# Mutating a minibinder against an NAD(P)-binding domain-containing protein

The target is an NAD(P)-binding domain-containing protein from leotiomyceta.

Target sequence: MSSIQKVALFGKGFLGSAVLEHLVNAGFTVTVFTRSRDSLQGIPAGVNVAEVDYSSVESLEIALRGHDAVVSTLAPLAIPFQKPAIDASILAGVRRFIPADFGALTVDPRAHELPNHGRVLDIQQYLREKASCGELEYTLFAVGPFLDNVLSKPFALNYESHTAVIYDDGNHPFSTTSVDTIGKAVAAALKNASATRNRVLRIHDAVLTQQKLLALARKYAAPGVVWMESRVDAEVELASAIERVTTGDLSPPALLAVIRAAVLGGKYKAEYKDVDNEFLGLGFLSDSELEKKFSNP

Starting binder: MTFTKKEMAEELLDALDEDQLKEVIAEFTGKKEIDEDTKKLAEKLLEMLEQLKDGEEEVDDENKEMLDEFLFFHFFFQF

In silico complex, binder last:
């Protein structure tokens, strides 16, 4: 059983940049995979680059030879297209595959009914099948919505318009993790390869609610800013959002309505009661640290 | 720390080939069945993504709001 040393990193975007930093700091030999070498910026000294076609098993296999692990941080919309990379990893003799996943609710079997999960679950099942035959190991991370986005994008609160659509009383808890912590978690998991083999690891920086976020947003609002809230019945909103999609509206706003209602609405296990933080050497975001993100954004 | 529209376009164009992007864009433009109008829209939105990647000025286009909504959805798809 050999340790993991040489890591292929797919993508250097929002998540990928954080993962790259932590893989390098942990002492891995990293190759960044990209479709175009000319589009990359900020590659640290000693980090290799491979130019590949992610839809070509042959292109990927050639570039993957000699790598011990793959970490895919490709864009979320590319998640459904990962089978060629999995097949190429098997052919190249890669030990561990960490797919682009980094989701929230697939750890709750009841959420498997949700229309945005089908293709994600297909990839997870494909990996489980390959692992059951001994062809490839996997590690999956459940992280909740990225904290970076929860604090900046109109998901739980709308920071631009200073409005919030509150599900029920707004006290439904959800786990959330920054890309920095995800990067630490990936590096730690690969350092402890035997213990993280064929597992779903749950992590979070914090468990938040809309009310906790809104209280902080109000406390640190600029003079003259008034946060406005409206309330929706979480069960009704989720059912309506799902019906809209299943009757044919696959637009981004319709799917986002499903995702927001599912994550914020309390029906599913969006809060992880048991997390792998301690095992991975990860701390938690304190209330003081969270508050600083609002007082000194 | 803000991920720009250019950076989002670069990430998508790096992760997905042209055919996959057209497929994904067509799927998420609001129709269960993809017709010729949806395919033409997907081609237009792909062109707009490529313009963003290349650093071109955003053109005031009737599809700009749909592109912005598609890019925003990108952050949340897997949840």
């Amino acid at each position: 059983m050999s340790s993991i040393q040489k890591v292929a990193l797919f993508g250097k975007g929002f998540l990928g940049s954080a993962v790259l930093e932590h893989l390098v700091n942990a002492g891995f030999t990293v190759t960044v995979f990209t479709r175009s070498r000319d589009s990359l910026q900020g590659i640290p000294a000693g980090v290799n680059v491979a130019e590949v076609d992610y839809s070509s098993v042959e292109s990927l296999e050639i570039a993957l030879r000699g790598h011990d692990a793959v970490v895919s941080t490709l864009a979320p919309l590319a998640i459904p297209f990962q089978k060629p990379a999995i097949d190429a990893s098997i052919l190249a003799g890669v030990r561990r595959f960490i797919p682009a996943d980094f989701g929230a609710l697939t750890v709750d079997p009841r959420a498997h009914e949700l229309p945005n999960h089908g293709r994600v679950l297909d990839i997870q099942q494909y990996l489980r099948e390959k692992a059951s035959c001994g062809e490839l190991e996997y590690t999956l991370f459940a992280v909740g919505p990225f904290l970076d986005n929860v604090l900046s994008k109109p998901f739980a609160l709308n920071y631009e318009s200073h409005t919030a659509v509150i599900y029920d009383d707004g006290n439904h808890p959800f786990s959330t993790t920054s890309v920095d912590t995800i990067g630490k978690a990936v590096a730690a998991a690969l350092k402890n390869a035997s213990a993280t083999r064929n597992r779903v690891l749950r992590i979070h920086d914090a468990v938040l609610t809309q009310q906790k976020l809104l209280a902080l947003a109000r406390k640190y609002a600029a003079p003259g800013v008034v946060w406005m809230e409206s309330r929706v019945d979480a069960e009704v909103e989720l059912a309506s959002a799902i019906e809209r999609v299943t009757t044919g509206d696959l637009s981004p706003p319709a799917l986002l309505a499903v995702i927001r209602a599912a994550v914020l609405g309390g029906k599913y296990k969006a809060e992880y009661k048991d997390v792998d933080n301690e095992f991975l050497g990860l701390g938690f975001l304190s209330d003081s640290e969270l508050e600083k993100k609002f007082s000194n954004p | 720390m803000t991920f720009t529209k250019k950076e989002m376009a670069e990430e998508l164009l790096d992760a997905l080939d042209e055919d996959q992007l057209k497929e994904v864009i067509a799927e998420f433009t609001g129709k269960k069945e993809i017709d010729e109008d949806t395919k033409k829209l997907a081609e237009k939105l792909l062109e707009m993504l490529e313009q963003l990647k290349d650093g071109e000025e955003e053109v005031d286009d009737e599809n700009k709001e749909m592109l912005d909504e598609f890019l925003f959805f990108h952050f949340f798809f897997q949840f």

All structures and effects on binding described here are computed predictions, not laboratory measurements.

## F76Y

What does a hydroxyl do to the binder's Phe76, in helix 4?

Prediction: The mutant is a poorer predicted binder. Phe76 lies against the target's Asn149, Lys153, Phe155 and Leu256. Tyrosine adds a backbone hydrogen bond to Asn149 but loses the last two, greasy neighbours, which may explain the cost.

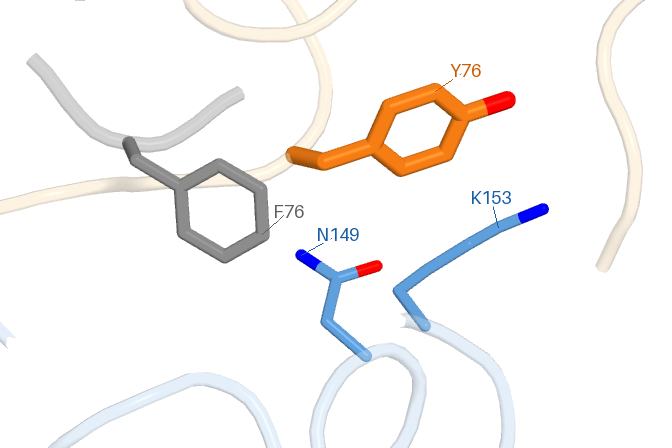
F76Y near the target's Asn149 and Lys153, with the old binder overlaid on the new pose, the old side chain gray, the new orange and target residues blue. Dashes in these pictures mark polar contacts in a single prediction; a bond that most other predictions lack is treated as absent in the text.

## F3Y

How does the same swap fare at the binder's loop residue Phe3?

Prediction: Predicted binding is about unchanged. The ring leaves the target's Gly13 but stays against its Phe14, so the hydroxyl seems tolerated. The starting design remains the current lead.

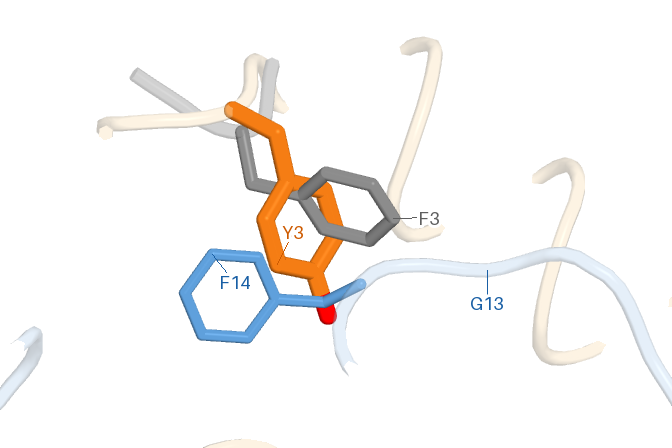
F3Y beside the target's Gly13 and Phe14.

## H74N

What if the binder's His74, in helix 4, becomes asparagine?

Prediction: This is a better predicted binder and becomes the current lead. Histidine rests against the target's Ala75 and Pro76. Asparagine touches Pro76 and Leu77 and hydrogen-bonds to the Leu77 backbone, suggesting that a compact amide suits this stretch of main chain.

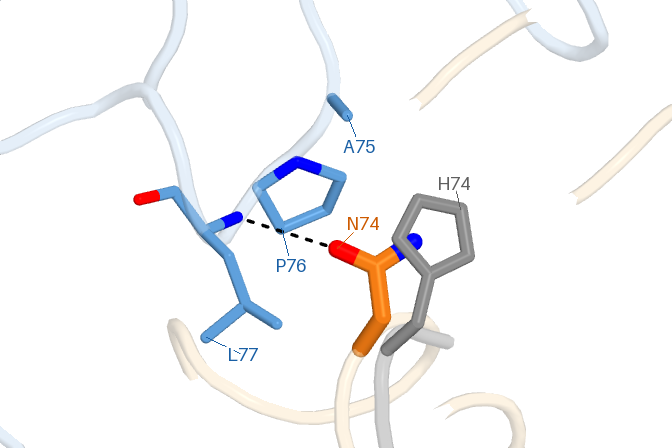
H74N with the target's Ala75, Pro76 and Leu77.

## F28M+F76Y

What happens when Tyr76 is paired with methionine at position 28, in the binder's helix 2?

Prediction: The pair makes a poorer predicted binder. Flexible Met28 keeps the target's Pro252 but trades Leu255 for Leu77. Tyr76 again loses Phe155 and Leu256, so methionine need not be to blame.

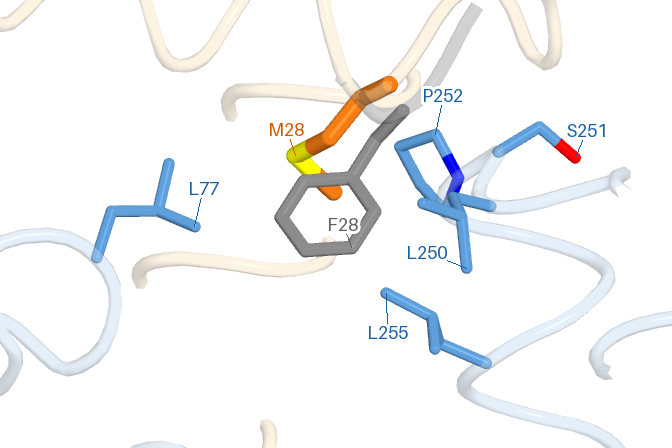
F28M among the target's Leu77, Leu250, Ser251, Pro252 and Leu255.

## E27R+G30A

Suppose the binder's Glu27, in helix 2, reverses charge while loop residue Gly30 gains a methyl group?

Prediction: The result is a poorer predicted binder. Glu27 forms a salt bridge with the target's Arg119, whereas Arg27 brings two positive charges together. That is the likelier cause, since position 30 only grazes the target's loop around Leu250, before and after.

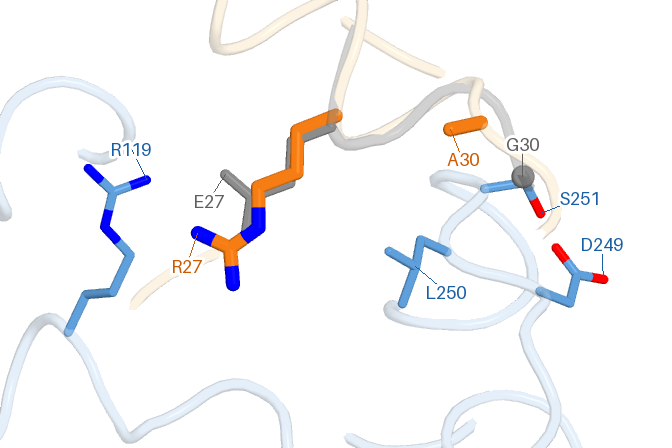
E27R+G30A with the target's Arg119, Asp249, Leu250 and Ser251.

## D14H+K32V

What do histidine at 14, in the binder's helix 1, and valine at loop position 32 bring?

Prediction: They give a far poorer predicted binder. Asp14 hydrogen-bonds to the target's Thr34 and Arg35; histidine gives up those bonds and leans against Tyr54. Val32 sits more firmly against the target's Gly248 than lysine does, so suspicion falls mainly on position 14.

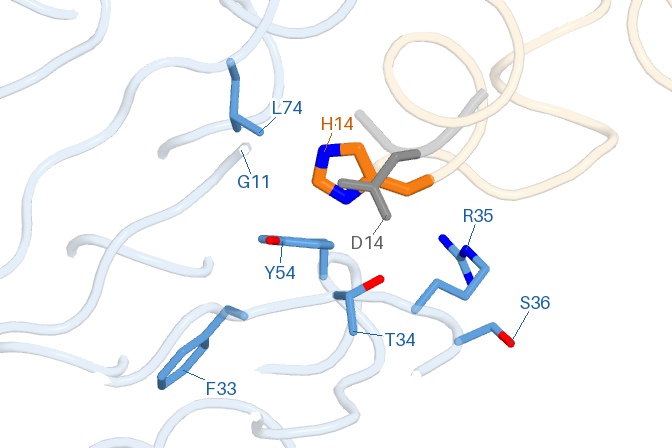
D14H near the target's Thr34, Arg35 and Tyr54.

## F76Y

How does Tyr76 behave as the only change to the current lead, which carries Asn74?

Prediction: Here it is a far poorer predicted binder. Tyrosine merely brushes the target's Asn149 and Lys153 and loses Phe155 and Leu256. The ring appears to have left its hydrophobic seat.

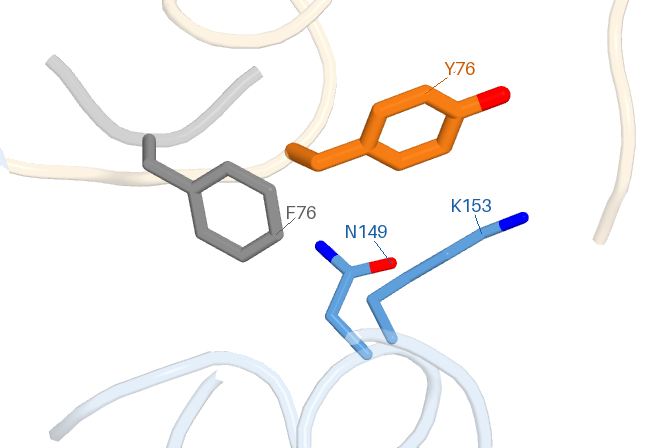
F76Y by the target's Asn149 and Lys153, with the old binder overlaid on the new pose.

## D14G+E69V

What if the binder loses its side chain at 14 and takes valine at 69, in helix 4?

Prediction: A far poorer predicted binder results. Gly14 retains only a backbone hydrogen bond to the target's Arg35, and glycine also tends to loosen helices. Val69 touches the target's Pro252 as well as Pro253, a plausible hydrophobic match, but its own effect cannot be separated.

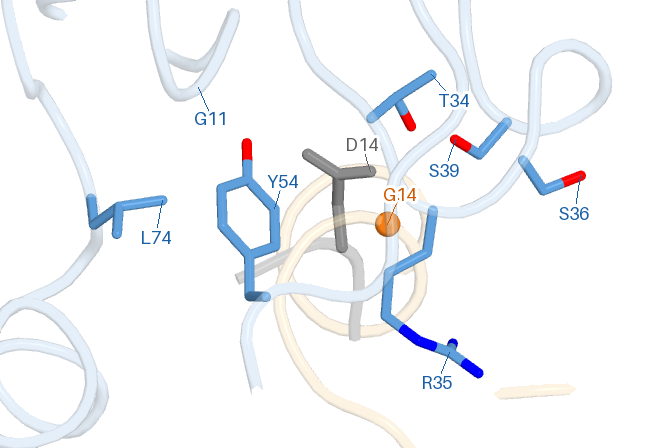
D14G near the target's Thr34, Arg35 and Ser39.

## D14Q+D17Y

How do glutamine at 14 and tyrosine at the binder's loop position 17 compare with two aspartates?

Prediction: This mutant is a far poorer predicted binder. Gln14 still hydrogen-bonds to the target's Thr34 and Arg35 and adds Ser39. Tyr17 drops a bond to Ser55 but bonds to the target's Asp53 and Tyr54. These contacts do not explain the decline; perhaps Asp14's short reach or its negative charge near Arg35 matters.

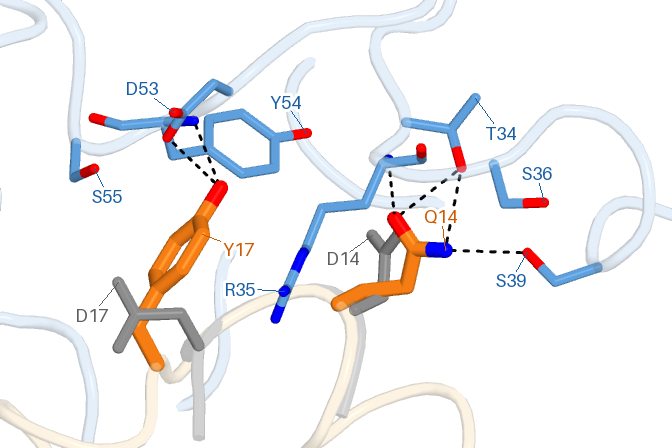
D14Q+D17Y with the target's Thr34, Arg35, Ser39, Asp53, Tyr54 and Ser55.

## K31R

What comes of exchanging the binder's loop residue Lys31 for arginine?

Prediction: It yields a poorer predicted binder. The charge is conserved, and faint contact with the target's Gly248 and Leu250 shrinks to Gly248 alone. So small a local change offers no clear explanation.

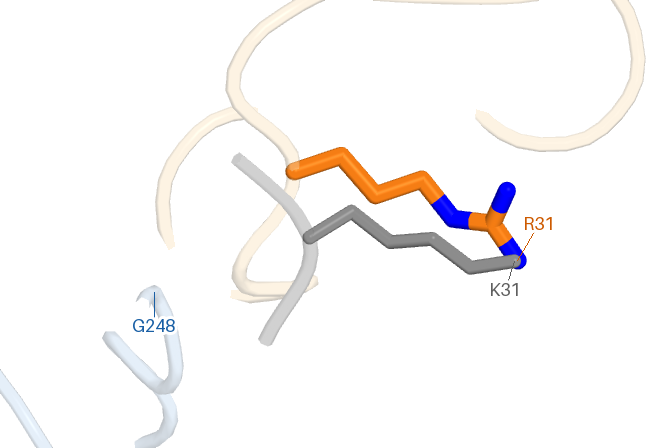
K31R near the target's Gly248.

## D17N+F75I

What if the binder's Asp17 becomes asparagine and Phe75, in helix 4, becomes isoleucine?

Prediction: Together they make a better predicted binder, now the current lead. Asn17 loses the hydrogen bond to the target's Ser55 and only skims it and Arg35, but no longer places a negative charge near the target's Asp53. Ile75 keeps phenylalanine's contact with Lys153. Relief of repulsion may help, though neither mutation is tried alone.

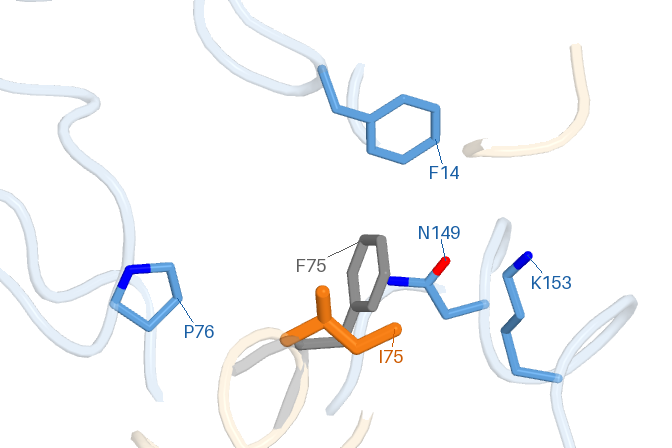
F75I among the target's Phe14, Pro76, Asn149 and Lys153.

## E7I+L71F

What do isoleucine at 7, in the binder's helix 1, and phenylalanine at 71, in helix 4, contribute?

Prediction: This combination is a poorer predicted binder. Neither position touches the target steadily, before or after, so direct contacts give no reason. An effect on the binder's own fold is possible.

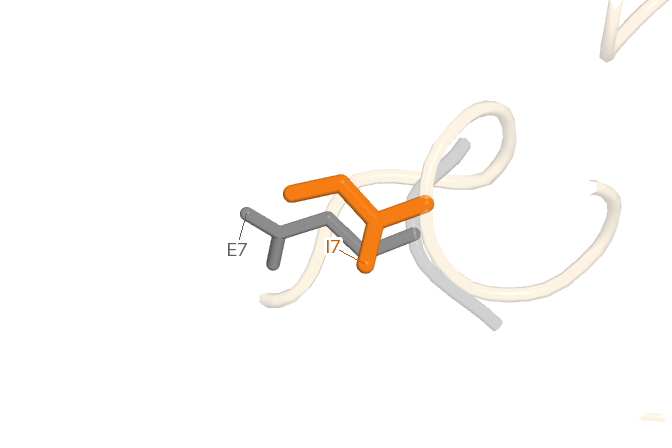
E7I, with no target residue close enough to draw.

## F76Y+F77Y

With Asn17, Asn74 and Ile75 in place, what if the binder's Phe76 and loop residue Phe77 both become tyrosine?

Prediction: The mutant is a comparable predicted binder, and the current lead stays. This time Tyr76 loses the target's Lys153 but holds Asn149, Phe155 and Leu256. Tyr77 keeps Pro76, Leu77 and a backbone hydrogen bond to Asn116, and adds Pro80.

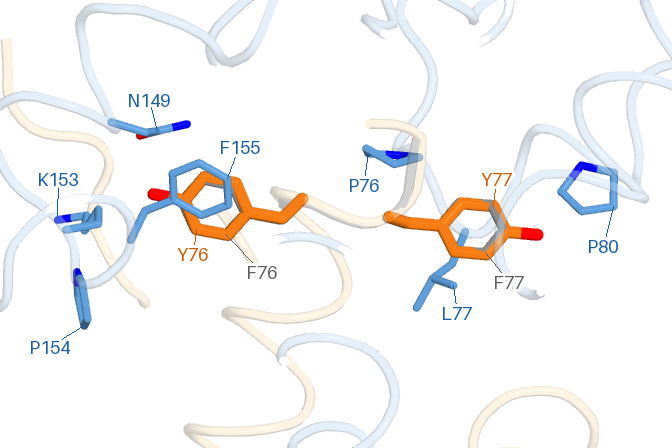
F76Y+F77Y with the target's Pro76, Leu77, Pro80, Asn149, Lys153 and Phe155.

## E65K+F76Y

How does Tyr76 fare alongside a charge reversal at 65, also in the binder's helix 4?

Prediction: Predicted binding hardly moves. Neither Glu65 nor Lys65 has steady contact with the target, and Tyr76 again holds the target's Phe155 and Leu256.

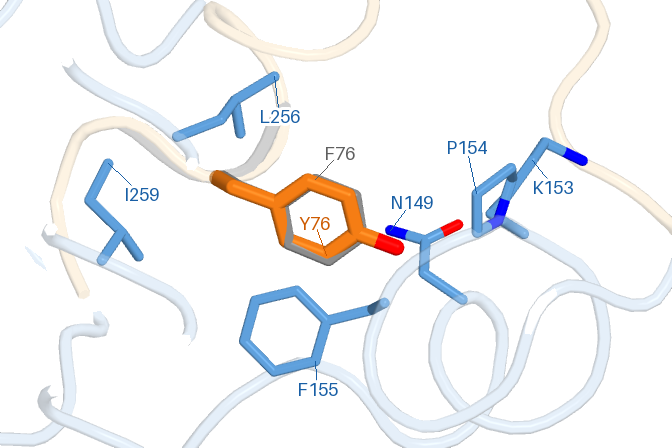
F76Y near the target's Asn149, Lys153, Phe155 and Leu256.

## K40G+F76Y

And what if Tyr76 comes with glycine at 40, in the binder's helix 3?

Prediction: This is neither a better nor a poorer predicted binder. Position 40 makes no lasting target contact either way. Tyr76 stays against the target's Asn149, Phe155 and Leu256, supporting the idea that tyrosine is tolerated when that seat survives.

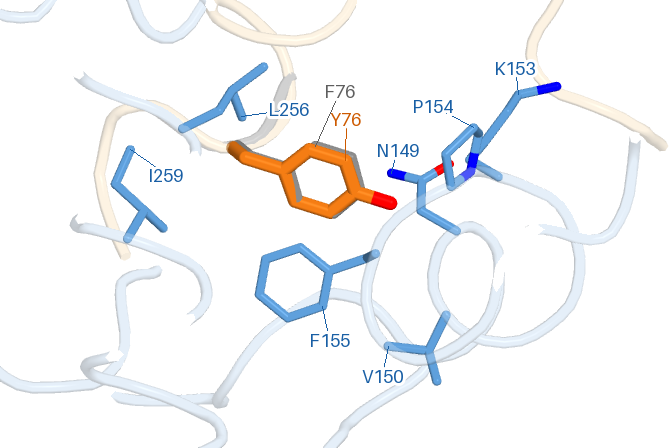
F76Y among the target's Asn149, Val150, Phe155 and Leu256.

## D14N+F76L

What follows from putting asparagine at the binder's position 14 and leucine at 76?

Prediction: The outcome is a far poorer predicted binder. Asn14, similar in size to aspartate but neutral, exchanges bonds with the target's Thr34 and Arg35 for one with Ser39. The smaller Leu76 keeps Asn149 and Leu256 but loses Lys153 and Phe155. Either mutation could be responsible.

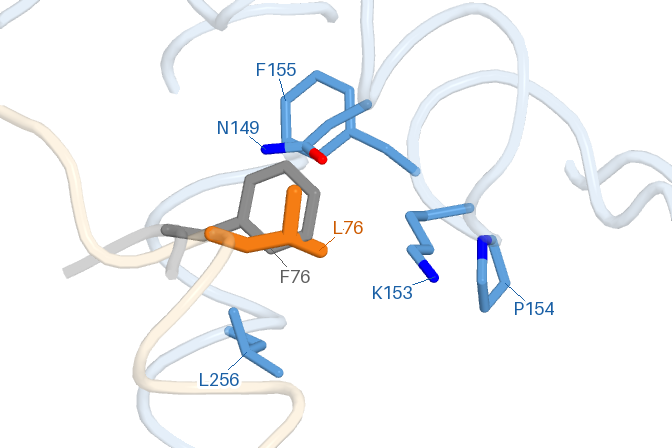
F76L by the target's Asn149, Lys153, Phe155 and Leu256.

## F77Y

What does tyrosine at the binder's position 77 do by itself?

Prediction: It leaves predicted binding about level. The ring keeps the target's Pro76 and Leu77 and gains Pro80, while the backbone bond to Asn116 persists. There seems to be room for the hydroxyl but no reward, and the current lead stands.

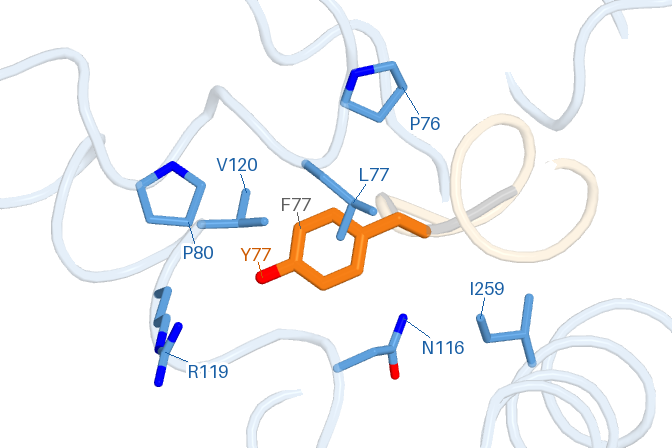
F77Y with the target's Pro76, Leu77, Pro80 and Asn116.

## The final design

The best design carries D17N+H74N+F75I. It is a far better predicted binder than the start, with a confidently modelled interface.

Final binder: MTFTKKEMAEELLDALNEDQLKEVIAEFTGKKEIDEDTKKLAEKLLEMLEQLKDGEEEVDDENKEMLDEFLFFNIFFQF

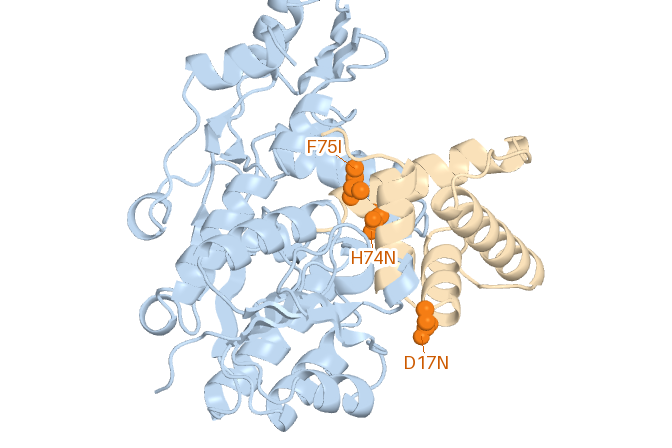
The final complex, with the target pale blue, the binder pale orange and side chains that differ from the start as orange spheres.

## What the target wants from a binder

The predictions favor a hydrophobic centre. The binder's Val24, Phe28, Phe70 and Phe73 cover a target surface that includes Leu77, Phe81, Pro252 and Leu255, while Phe79 lies against Gly144, Pro145 and Phe146. Most of these binder positions go unmutated, so their importance is inferred from structure.

Position 76 appears to need an aromatic ring that reaches the target's Phe155 and Leu256, and phenylalanine does so most reliably. The binder's positions 3 and 77 accept phenylalanine or tyrosine.

Among polar residues, the predictions favor Asn74 against the target's Leu77 backbone, Glu27 opposite its Arg119, and Asp14 beside its Thr34 and Arg35. Neutral Asn17 and aliphatic Ile75 are favored as a pair. They disfavor a positive charge facing Arg119, arginine at 31, and replacing Asp14: every mutant lacking it is a far poorer predicted binder, although each also carries a second mutation.